User: How does this nanobody sit on its target, a putative transcriptional regulator from Desulfuromonadales?

Starting design: QVQLVESGGGLVQPGGSLRLSCAASGSISSLKSMGWYRQAPGKQRELVAHILDSVIRIYADSVKGRFTISRDNAKNTVYLQMNSLKPEDTAVYYCNELKFTVTPDGFDFESDGNSWGQGTQVTVSS

Target: MARTRDFDDFLNEWLKDPENAATFLNAMIEEEKRIFFLPALRQVAKAWGGLSLLADLSDISKSTMYRALSKQGNPDFRQITSMLDSMGFRLTVEPVATTR

Predicted starting complex, target first:
């Protein structure tokens, strides 16, 4: 049996670097992967000390945090930006490059 | 089910380079993690590198800066470029695919249950 727990540990260690975490989150914003953005944010939060710690650093309650970050969660923009701000991240807006 | 075939191993002097290929018989999803593992005689198989979504490349500390993983989705092939090879890199190299599932804490990556194939031998010796 392959050692999938070894990869999970490997990924969590890699995500502790904020640049790597940003790369990971940005990869999940693209079209077909967008439904995985919130699970990816949970993964980063796990690597950084857990959702309980992240909730303590933001104005979001633990229960609200857990629901918002579920696969079927629908956090509003203020919740997302508050979570990202607490982690030291900012969302930016850039024009989409066209293929002309 | 995806079948994976490793190739590109060989004998090389220290400081040399090799490029391993992992050809898949089916389509490689961008959300699956493709990776290389290695096993030296008498040692446990260890993780070398993984690629998730073409841009997420994760390496073991022992190979960081020397090895580069990449994928070509059009060819269903994953590559491991190995530079500055050392005798400690001598091993049989295996390719594997991990699929992911969503969990309350993020992702869980698991093998599809395939037995490990024969791999490709890399020998670094003066």
């Amino acid at each position: 049996m392959a050692r999938t727990r070894d990869f999970d540990d490997f990924l969590n260690e890699w995500l502790k670097d904020p640049e790597n975490a940003a790369t990971f989150l940005n990869a999940m914003i693209e079209e077909e992967k967008r439904i995985f953005f919130l699970p990816a944010l949970r993964q980063v939060a796990k690597a950084w000390g857990g959702l309980s710690l992240l909730a303590d650093l933001s104005d979001i309650s633990k229960s609200t945090m857990y629901r918002a970050l579920s696969k079927q969660g629908n956090p509003d923009f203020r919740q997302i930006t508050s979570m990202l701000d607490s982690m030291g991240f900012r969302l930016t807006v850039e024009p989409v490059a066209t293929t002309r | 089910q995806v079948q994976l075939v490793e190739s590109g191993g060989g004998l090389v002097q220290p400081g040399g380079s090799l490029r391993l290929s992992c050809a898949a018989s089916g389509s490689i999803s961008s959300l699956k993690s493709m990776g290389w593992y290695r096993q030296a005689p008498g040692k446990q198989r260890e993780l070398v590198a993984h690629i998730l979504d073409s841009v997420i490349r994760i390496y073991a500390d022992s190979v960081k800066g020397r090895f580069t993983i990449s994928r070509d989705n059009a060819k269903n092939t994953v590559y491991l470029q190995m530079n500055s090879l050392k005798p400690e890199d001598t091993a049989v190299y295996y390719c594997n695919e991990l699929k992911f599932t969503v969990t309350p804490d993020g992702f869980d990556f698991e093998s599809d249950g395939n037995s490990w194939g024969q791999g490709t031998q890399v020998t670094v010796s003066s």

Expert: It covers a largely hydrophobic, helical surface. CDR2 and the nearby framework meet target Phe7, Phe10, Leu11 and Trp14, while CDR3 stretches from target Phe7 to Phe24, Phe36 and Pro39. Binder Asp53 forms a salt bridge with target Lys33. Numbering is sequential along each chain. All structures and outcomes here are computed, not measured.

User: What happens to binding with Tyr59→Arg, Leu98→Phe, Gly106→Leu and Phe109→Pro?

Expert: It likely drops sharply, and no reliable pose emerges. Binder Phe109 normally rests on target Phe7 and Leu11 and makes backbone hydrogen bonds. Proline lacks both the aromatic ring and the amide hydrogen, though any of the four changes could contribute.

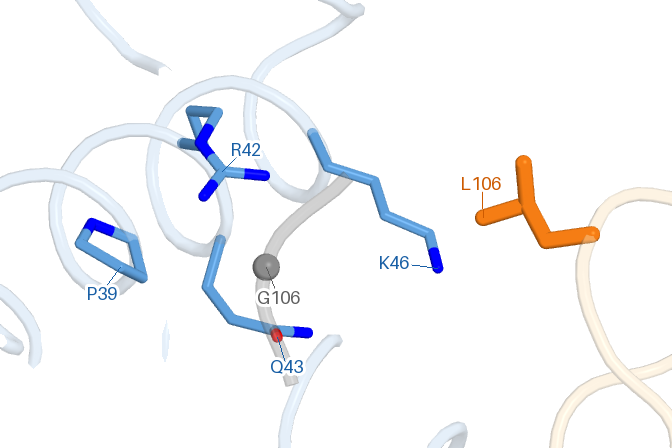
Gly106→Leu overlaid on the earlier pose, with the old side chain gray, the new orange, and target Pro39, Arg42 and Gln43 blue. Each close-up shows one of several predicted models, with close polar atoms joined by dashes; a bond that most other predictions lack is treated as absent in the text.

User: Is the variant with Ile58→Phe, Phe100→Glu and Gly106→Ile a gain or a loss?

Expert: A large predicted loss, with no dependable pose. Glutamate puts a charge where binder Phe100 meets target Phe36, and a ring at binder position 58 may crowd the target's aromatics.

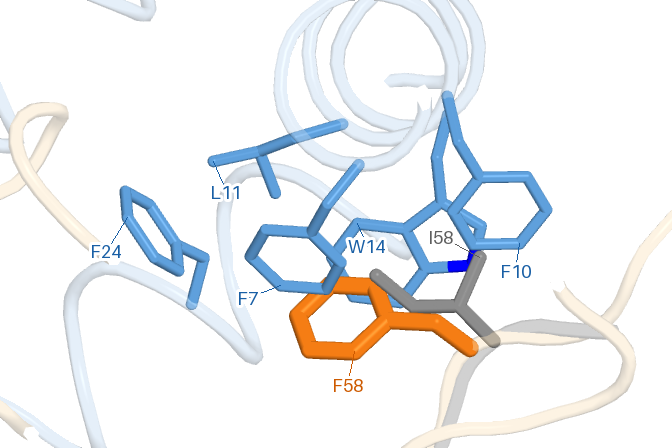
Ile58→Phe beside target Phe7, Phe10, Leu11 and Trp14.

User: With Val55→Thr, Ile56→Val, Thr103→Ser and Phe107→Leu, is binding poorer or stronger?

Expert: It is predicted to be stronger, making this the running best. Binder Leu107 keeps the contacts with target Phe24, Phe36, Pro39 and Ala40, so a ring seems unnecessary. Binder Val56 adds target Thr23, and binder Phe100 reaches target Met28, although position 103 loses its backbone hydrogen bond to target Arg42. No single change can be credited.

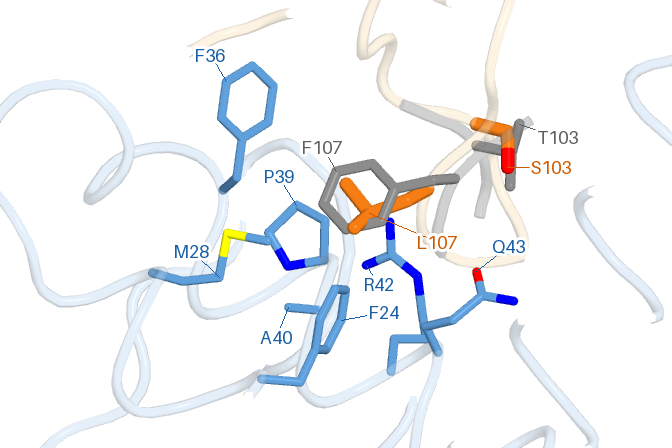
Phe107→Leu and Thr103→Ser with target Phe24, Phe36, Pro39 and Arg42.

User: What do Ile58→Leu and Val102→Met do to binding?

Expert: It likely stays put, so neither is kept. Binder Leu58 picks up target Leu11, while binder Met102 gives up target Lys71. The effects may cancel, or both may be small.

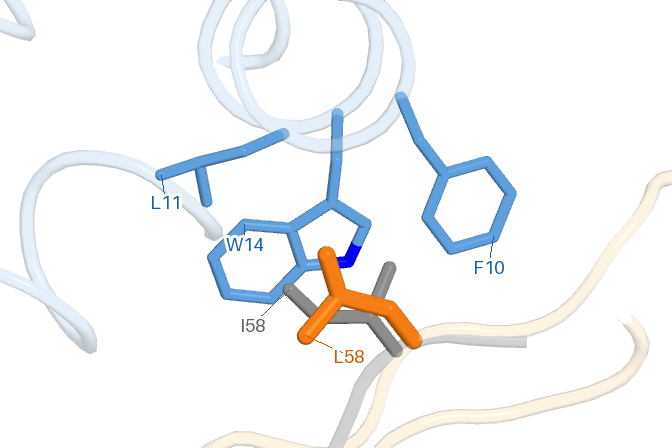
Ile58→Leu beside target Phe10, Leu11 and Trp14.

User: Do Leu98→Ile, Phe109→Lys and Asn114→Thr amount to a gain or a loss?

Expert: A loss, as modelled. Binder Lys109 hydrogen-bonds to target Thr4 but no longer covers target Phe7 and Leu11, probably a poor trade. Binder Phe100 also leaves target Met28 and Phe36.

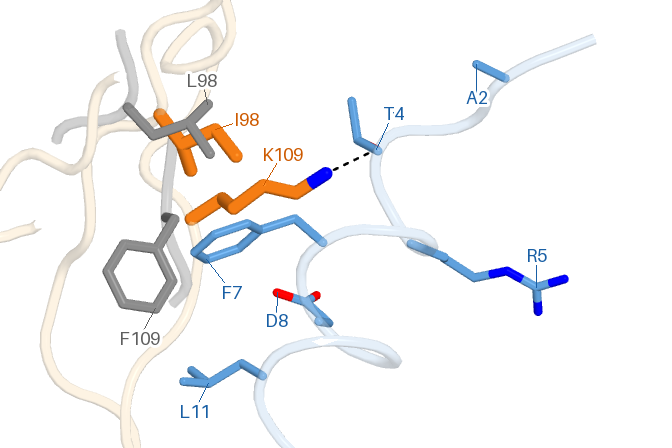
Phe109→Lys and Leu98→Ile with target Thr4, Phe7 and Leu11.

User: Does the variant with Pro104→Val, Asp105→Glu, Leu107→Pro and Phe109→Pro bind more poorly or more strongly than the running best?

Expert: Far more poorly, by prediction, and its placement is uncertain. The prolines replace two hydrophobic anchors and may also distort CDR3.

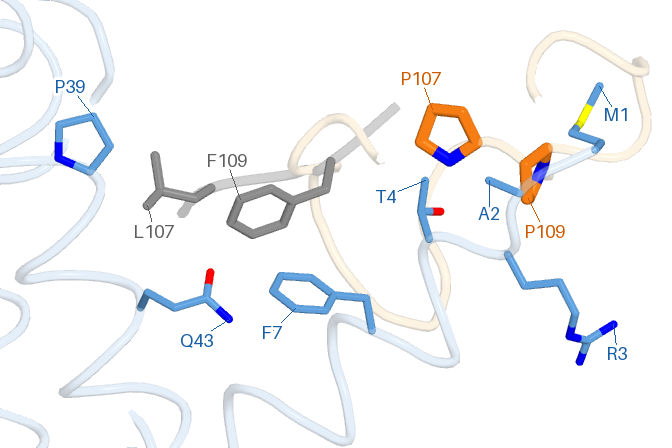
Leu107→Pro and Phe109→Pro overlaid on the earlier pose, with target Phe7, Pro39 and Gln43.

User: What happens with Leu31→Phe, Ile58→Tyr, Leu98→Ile and Leu107→Val?

Expert: Binding likely falls steeply, with no trustworthy pose. Four packing residues change shape together, so staying broadly hydrophobic appears insufficient. Valine may be too short to span target Phe24, Phe36 and Pro39.

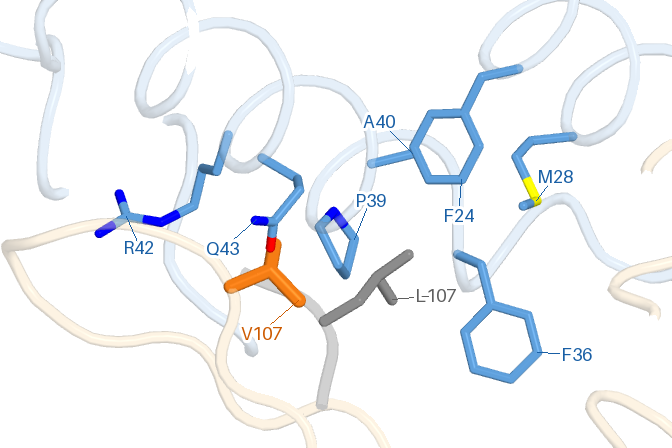
Leu107→Val beside target Phe24, Phe36 and Pro39.

User: Are Leu52→Ile, Val102→Met and Pro104→Asp a gain or a loss?

Expert: A predicted gain, and all three carry forward. The longer binder Met102 reaches target Ile35 as well as Phe36 and Pro39. Binder Asp104 keeps the backbone hydrogen bond to target Arg42, whose charge may suit it, and binder Asp105 adds another. Methionine also appears in the earlier neutral variant, so it may not explain the gain alone.

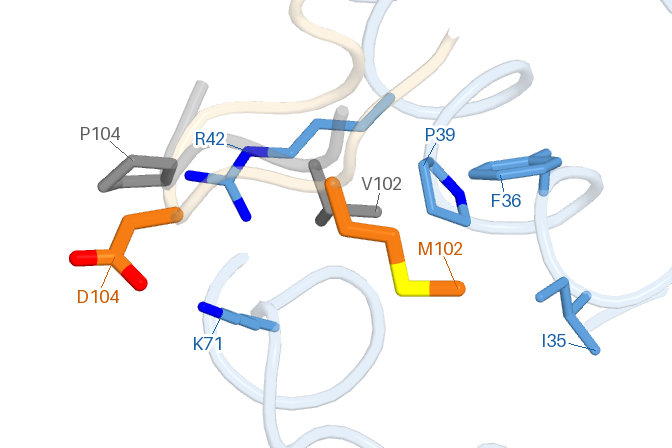
Val102→Met and Pro104→Asp with target Ile35, Phe36, Pro39 and Arg42.

User: Is binding poorer or stronger with Lys32→Val and Ile58→Leu?

Expert: Stronger, as computed, and this becomes the running best. Binder Leu58 adds target Leu11 to Phe10 and Trp14, but it does so in the neutral variant too. Binder position 32 has no lasting contact before or after, so the contacts leave the cause open.

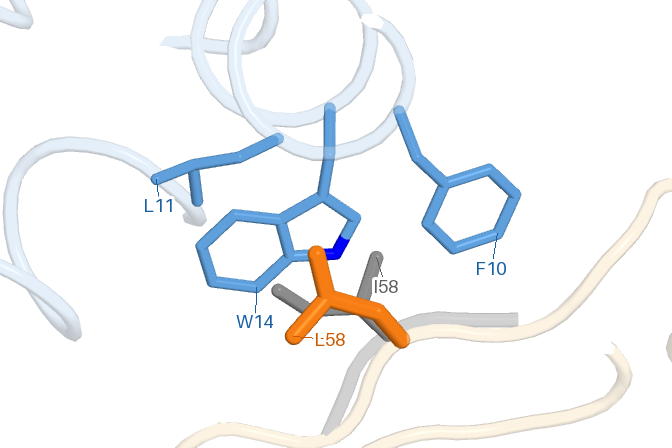
Ile58→Leu with target Phe10, Leu11 and Trp14.

User: How does binding respond to Leu31→Ser, Val56→Pro, Asp104→Pro and Leu107→Pro?

Expert: It likely goes far down, and no convincing pose remains. Serine is small and polar where binder Leu31 lies against target Lys33 and Phe36, and the prolines at 56 and 107 may disrupt packing around target Phe24.

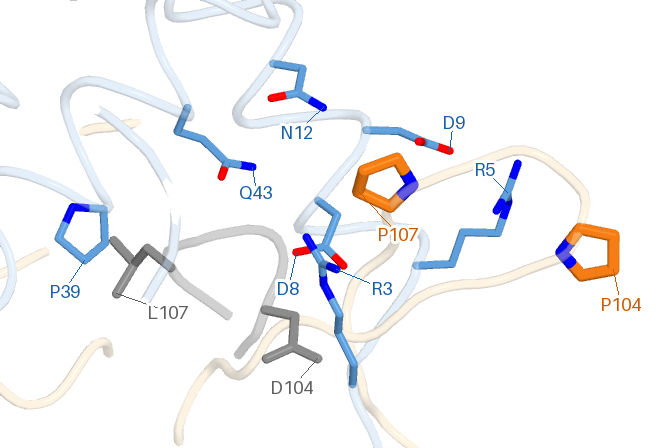
Leu107→Pro and Asp104→Pro overlaid on the earlier pose, with target Asp8, Pro39 and Gln43.

User: Is it a gain or a loss with Leu31→Val, Val56→Met, Gly106→Val and Glu110→Asp?

Expert: An expected loss. Shortening may be the cost: binder Val31 no longer reaches target Glu32, and binder Asp110 lets go of target Met1. Binder Met56 finds no additional partners.

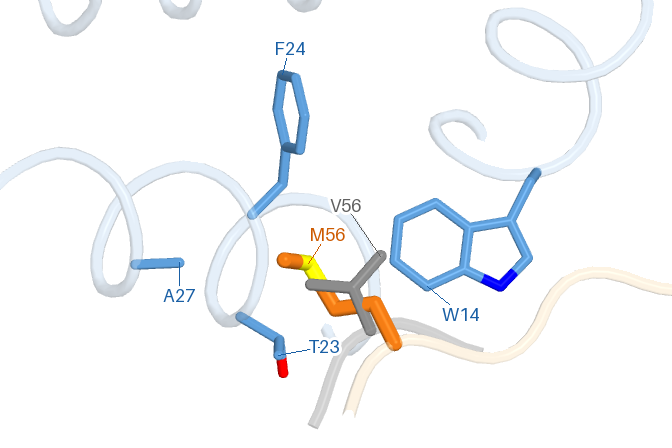
Val56→Met beside target Trp14, Thr23 and Phe24.

User: Do Leu58→Glu, Leu107→Met and Asp112→Arg weaken or strengthen binding?

Expert: They are predicted to weaken it greatly, leaving the pose unresolved. Burying glutamate among target Phe10, Leu11 and Trp14 is a plausible cause, so this says little about methionine alone.

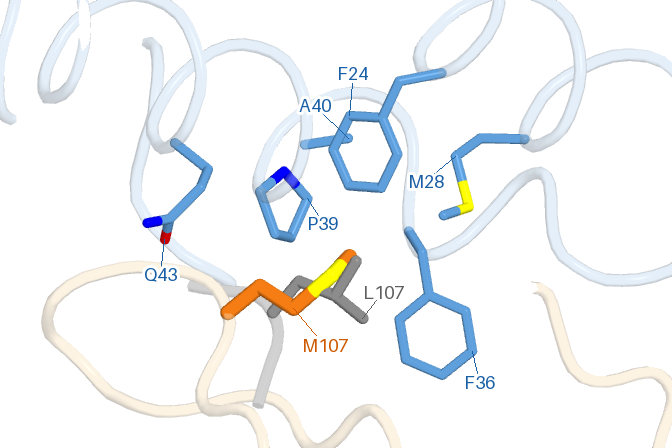
Leu107→Met beside target Phe24, Phe36 and Pro39.

User: What happens with Ser30→Arg, Ser33→Asp, Ser103→Asn and Asp108→Ser?

Expert: Binding likely drops a long way. Binder Asp33 gains a salt bridge to target Lys33, but binder Leu31 loses its hold on target Glu32, Lys33 and Phe36, and binder Asp53 nears the like-charged target Glu30. The new ion pair apparently cannot repay those costs.

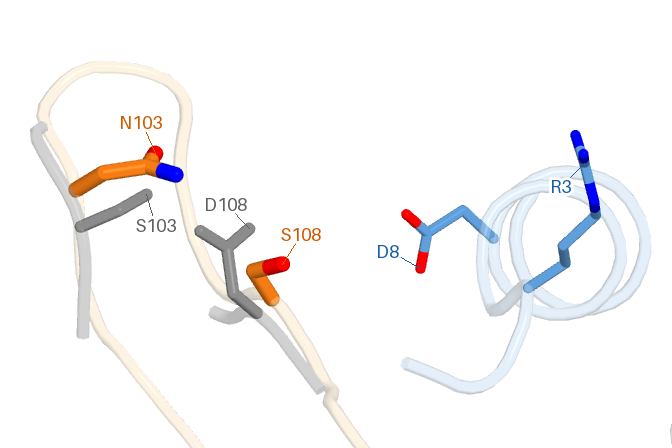
Asp108→Ser and Ser103→Asn with target Arg3 and Asp8.

User: Are His50→Asn and Asp112→Met a gain or a loss?

Expert: A modelled loss. Binder Asn50 still touches target Phe7, perhaps less effectively than a ring, and binder Ile52 slips off target Met28. The contacts explain this only partly.

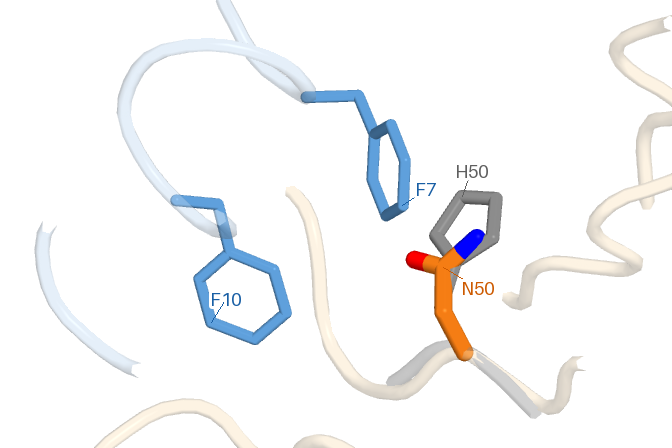
His50→Asn beside target Phe7 and Phe10.

User: With Ile52→Leu, Leu98→Pro, Phe100→Leu and Ser111→Gly, is binding poorer or stronger?

Expert: Much poorer, by prediction, with no credible pose. Proline may deform the base of CDR3 beside target Phe7, and binder position 100 loses the ring that spans target Met28, Lys33 and Phe36.

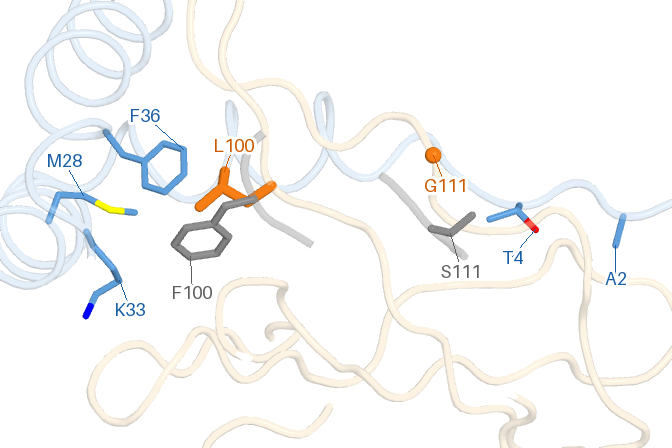
Phe100→Leu and Ser111→Gly with target Thr4, Met28, Lys33 and Phe36.

User: What do Leu31→Phe and Leu98→Gly do to binding?

Expert: It likely falls heavily. Binder Gly98 has no side chain to offer target Phe7. Binder Phe31 reaches target Met28 while binder Ile52 and Phe100 lose it, suggesting that the larger ring displaces its neighbours.

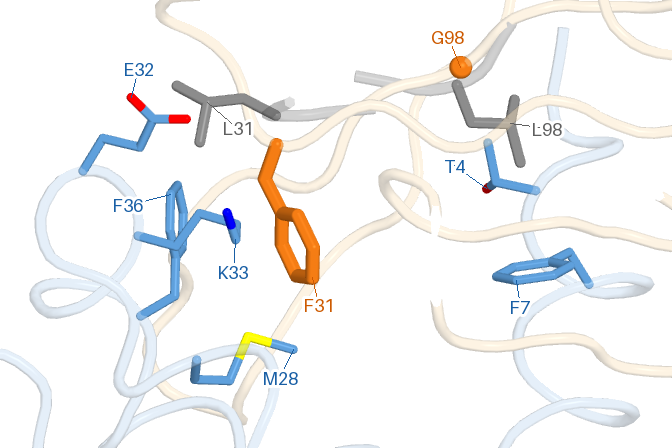
Leu31→Phe and Leu98→Gly with target Phe7, Met28, Lys33 and Phe36.

User: Is the variant with Leu98→Val and Phe109→Pro a gain or a loss?

Expert: A computed loss. Binder Val98 still meets target Phe7, but binder Pro109 sits against target Asp8 instead of Phe7 and Leu11, probably leaving that hydrophobic patch less covered.

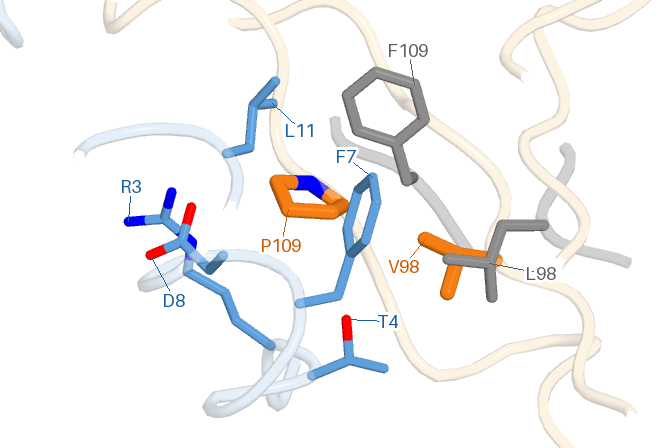
Phe109→Pro and Leu98→Val with target Phe7, Asp8 and Leu11.

User: Which design is best overall?

Expert: The one combining Lys32→Val, Leu52→Ile, Val55→Thr, Ile56→Val, Ile58→Leu, Val102→Met, Thr103→Ser, Pro104→Asp and Phe107→Leu. It is predicted to bind far better than the start, with moderate confidence in its interface.

Its sequence: QVQLVESGGGLVQPGGSLRLSCAASGSISSLVSMGWYRQAPGKQRELVAHIIDSTVRLYADSVKGRFTISRDNAKNTVYLQMNSLKPEDTAVYYCNELKFTMSDDGLDFESDGNSWGQGTQVTVSS

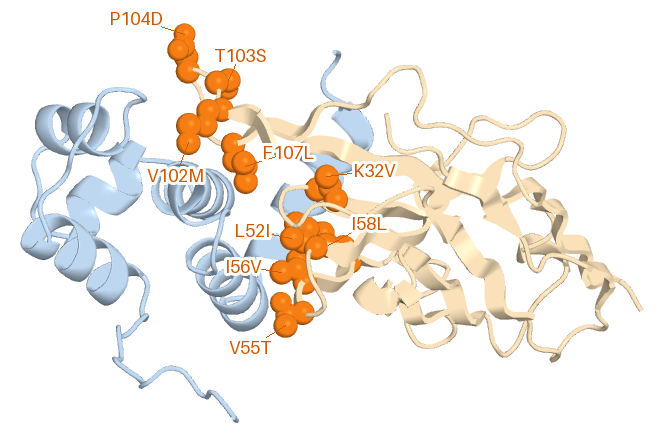
The final complex, with the target pale blue, the binder pale orange, and side chains that differ from the start as orange spheres.

User: What does this target want from a binder?

Expert: The predictions favor closely fitted hydrophobic side chains on two patches. On the binder, Leu47, His50, Leu58, Leu98 and Phe109 cover target Phe7, Phe10, Leu11 and Trp14. Binder Leu31, Ile52, Phe100, Met102 and Leu107 cover target Phe24, Met28, Ile35, Phe36 and Pro39, with the small binder Val56 linking the patches. That means aliphatic chains at 31, 58, 98, 102 and 107, and rings at 50, 100 and 109. Acidic residues fit at the edges, with binder Asp53 by target Lys33 and binder Asp104 near target Arg42.

The predictions disfavor charges at binder positions 58, 100 and 109, proline at packing positions, bulk at Gly106, and replacing Leu31 or Leu98. Every variant combines changes, so each of these preferences remains an inference.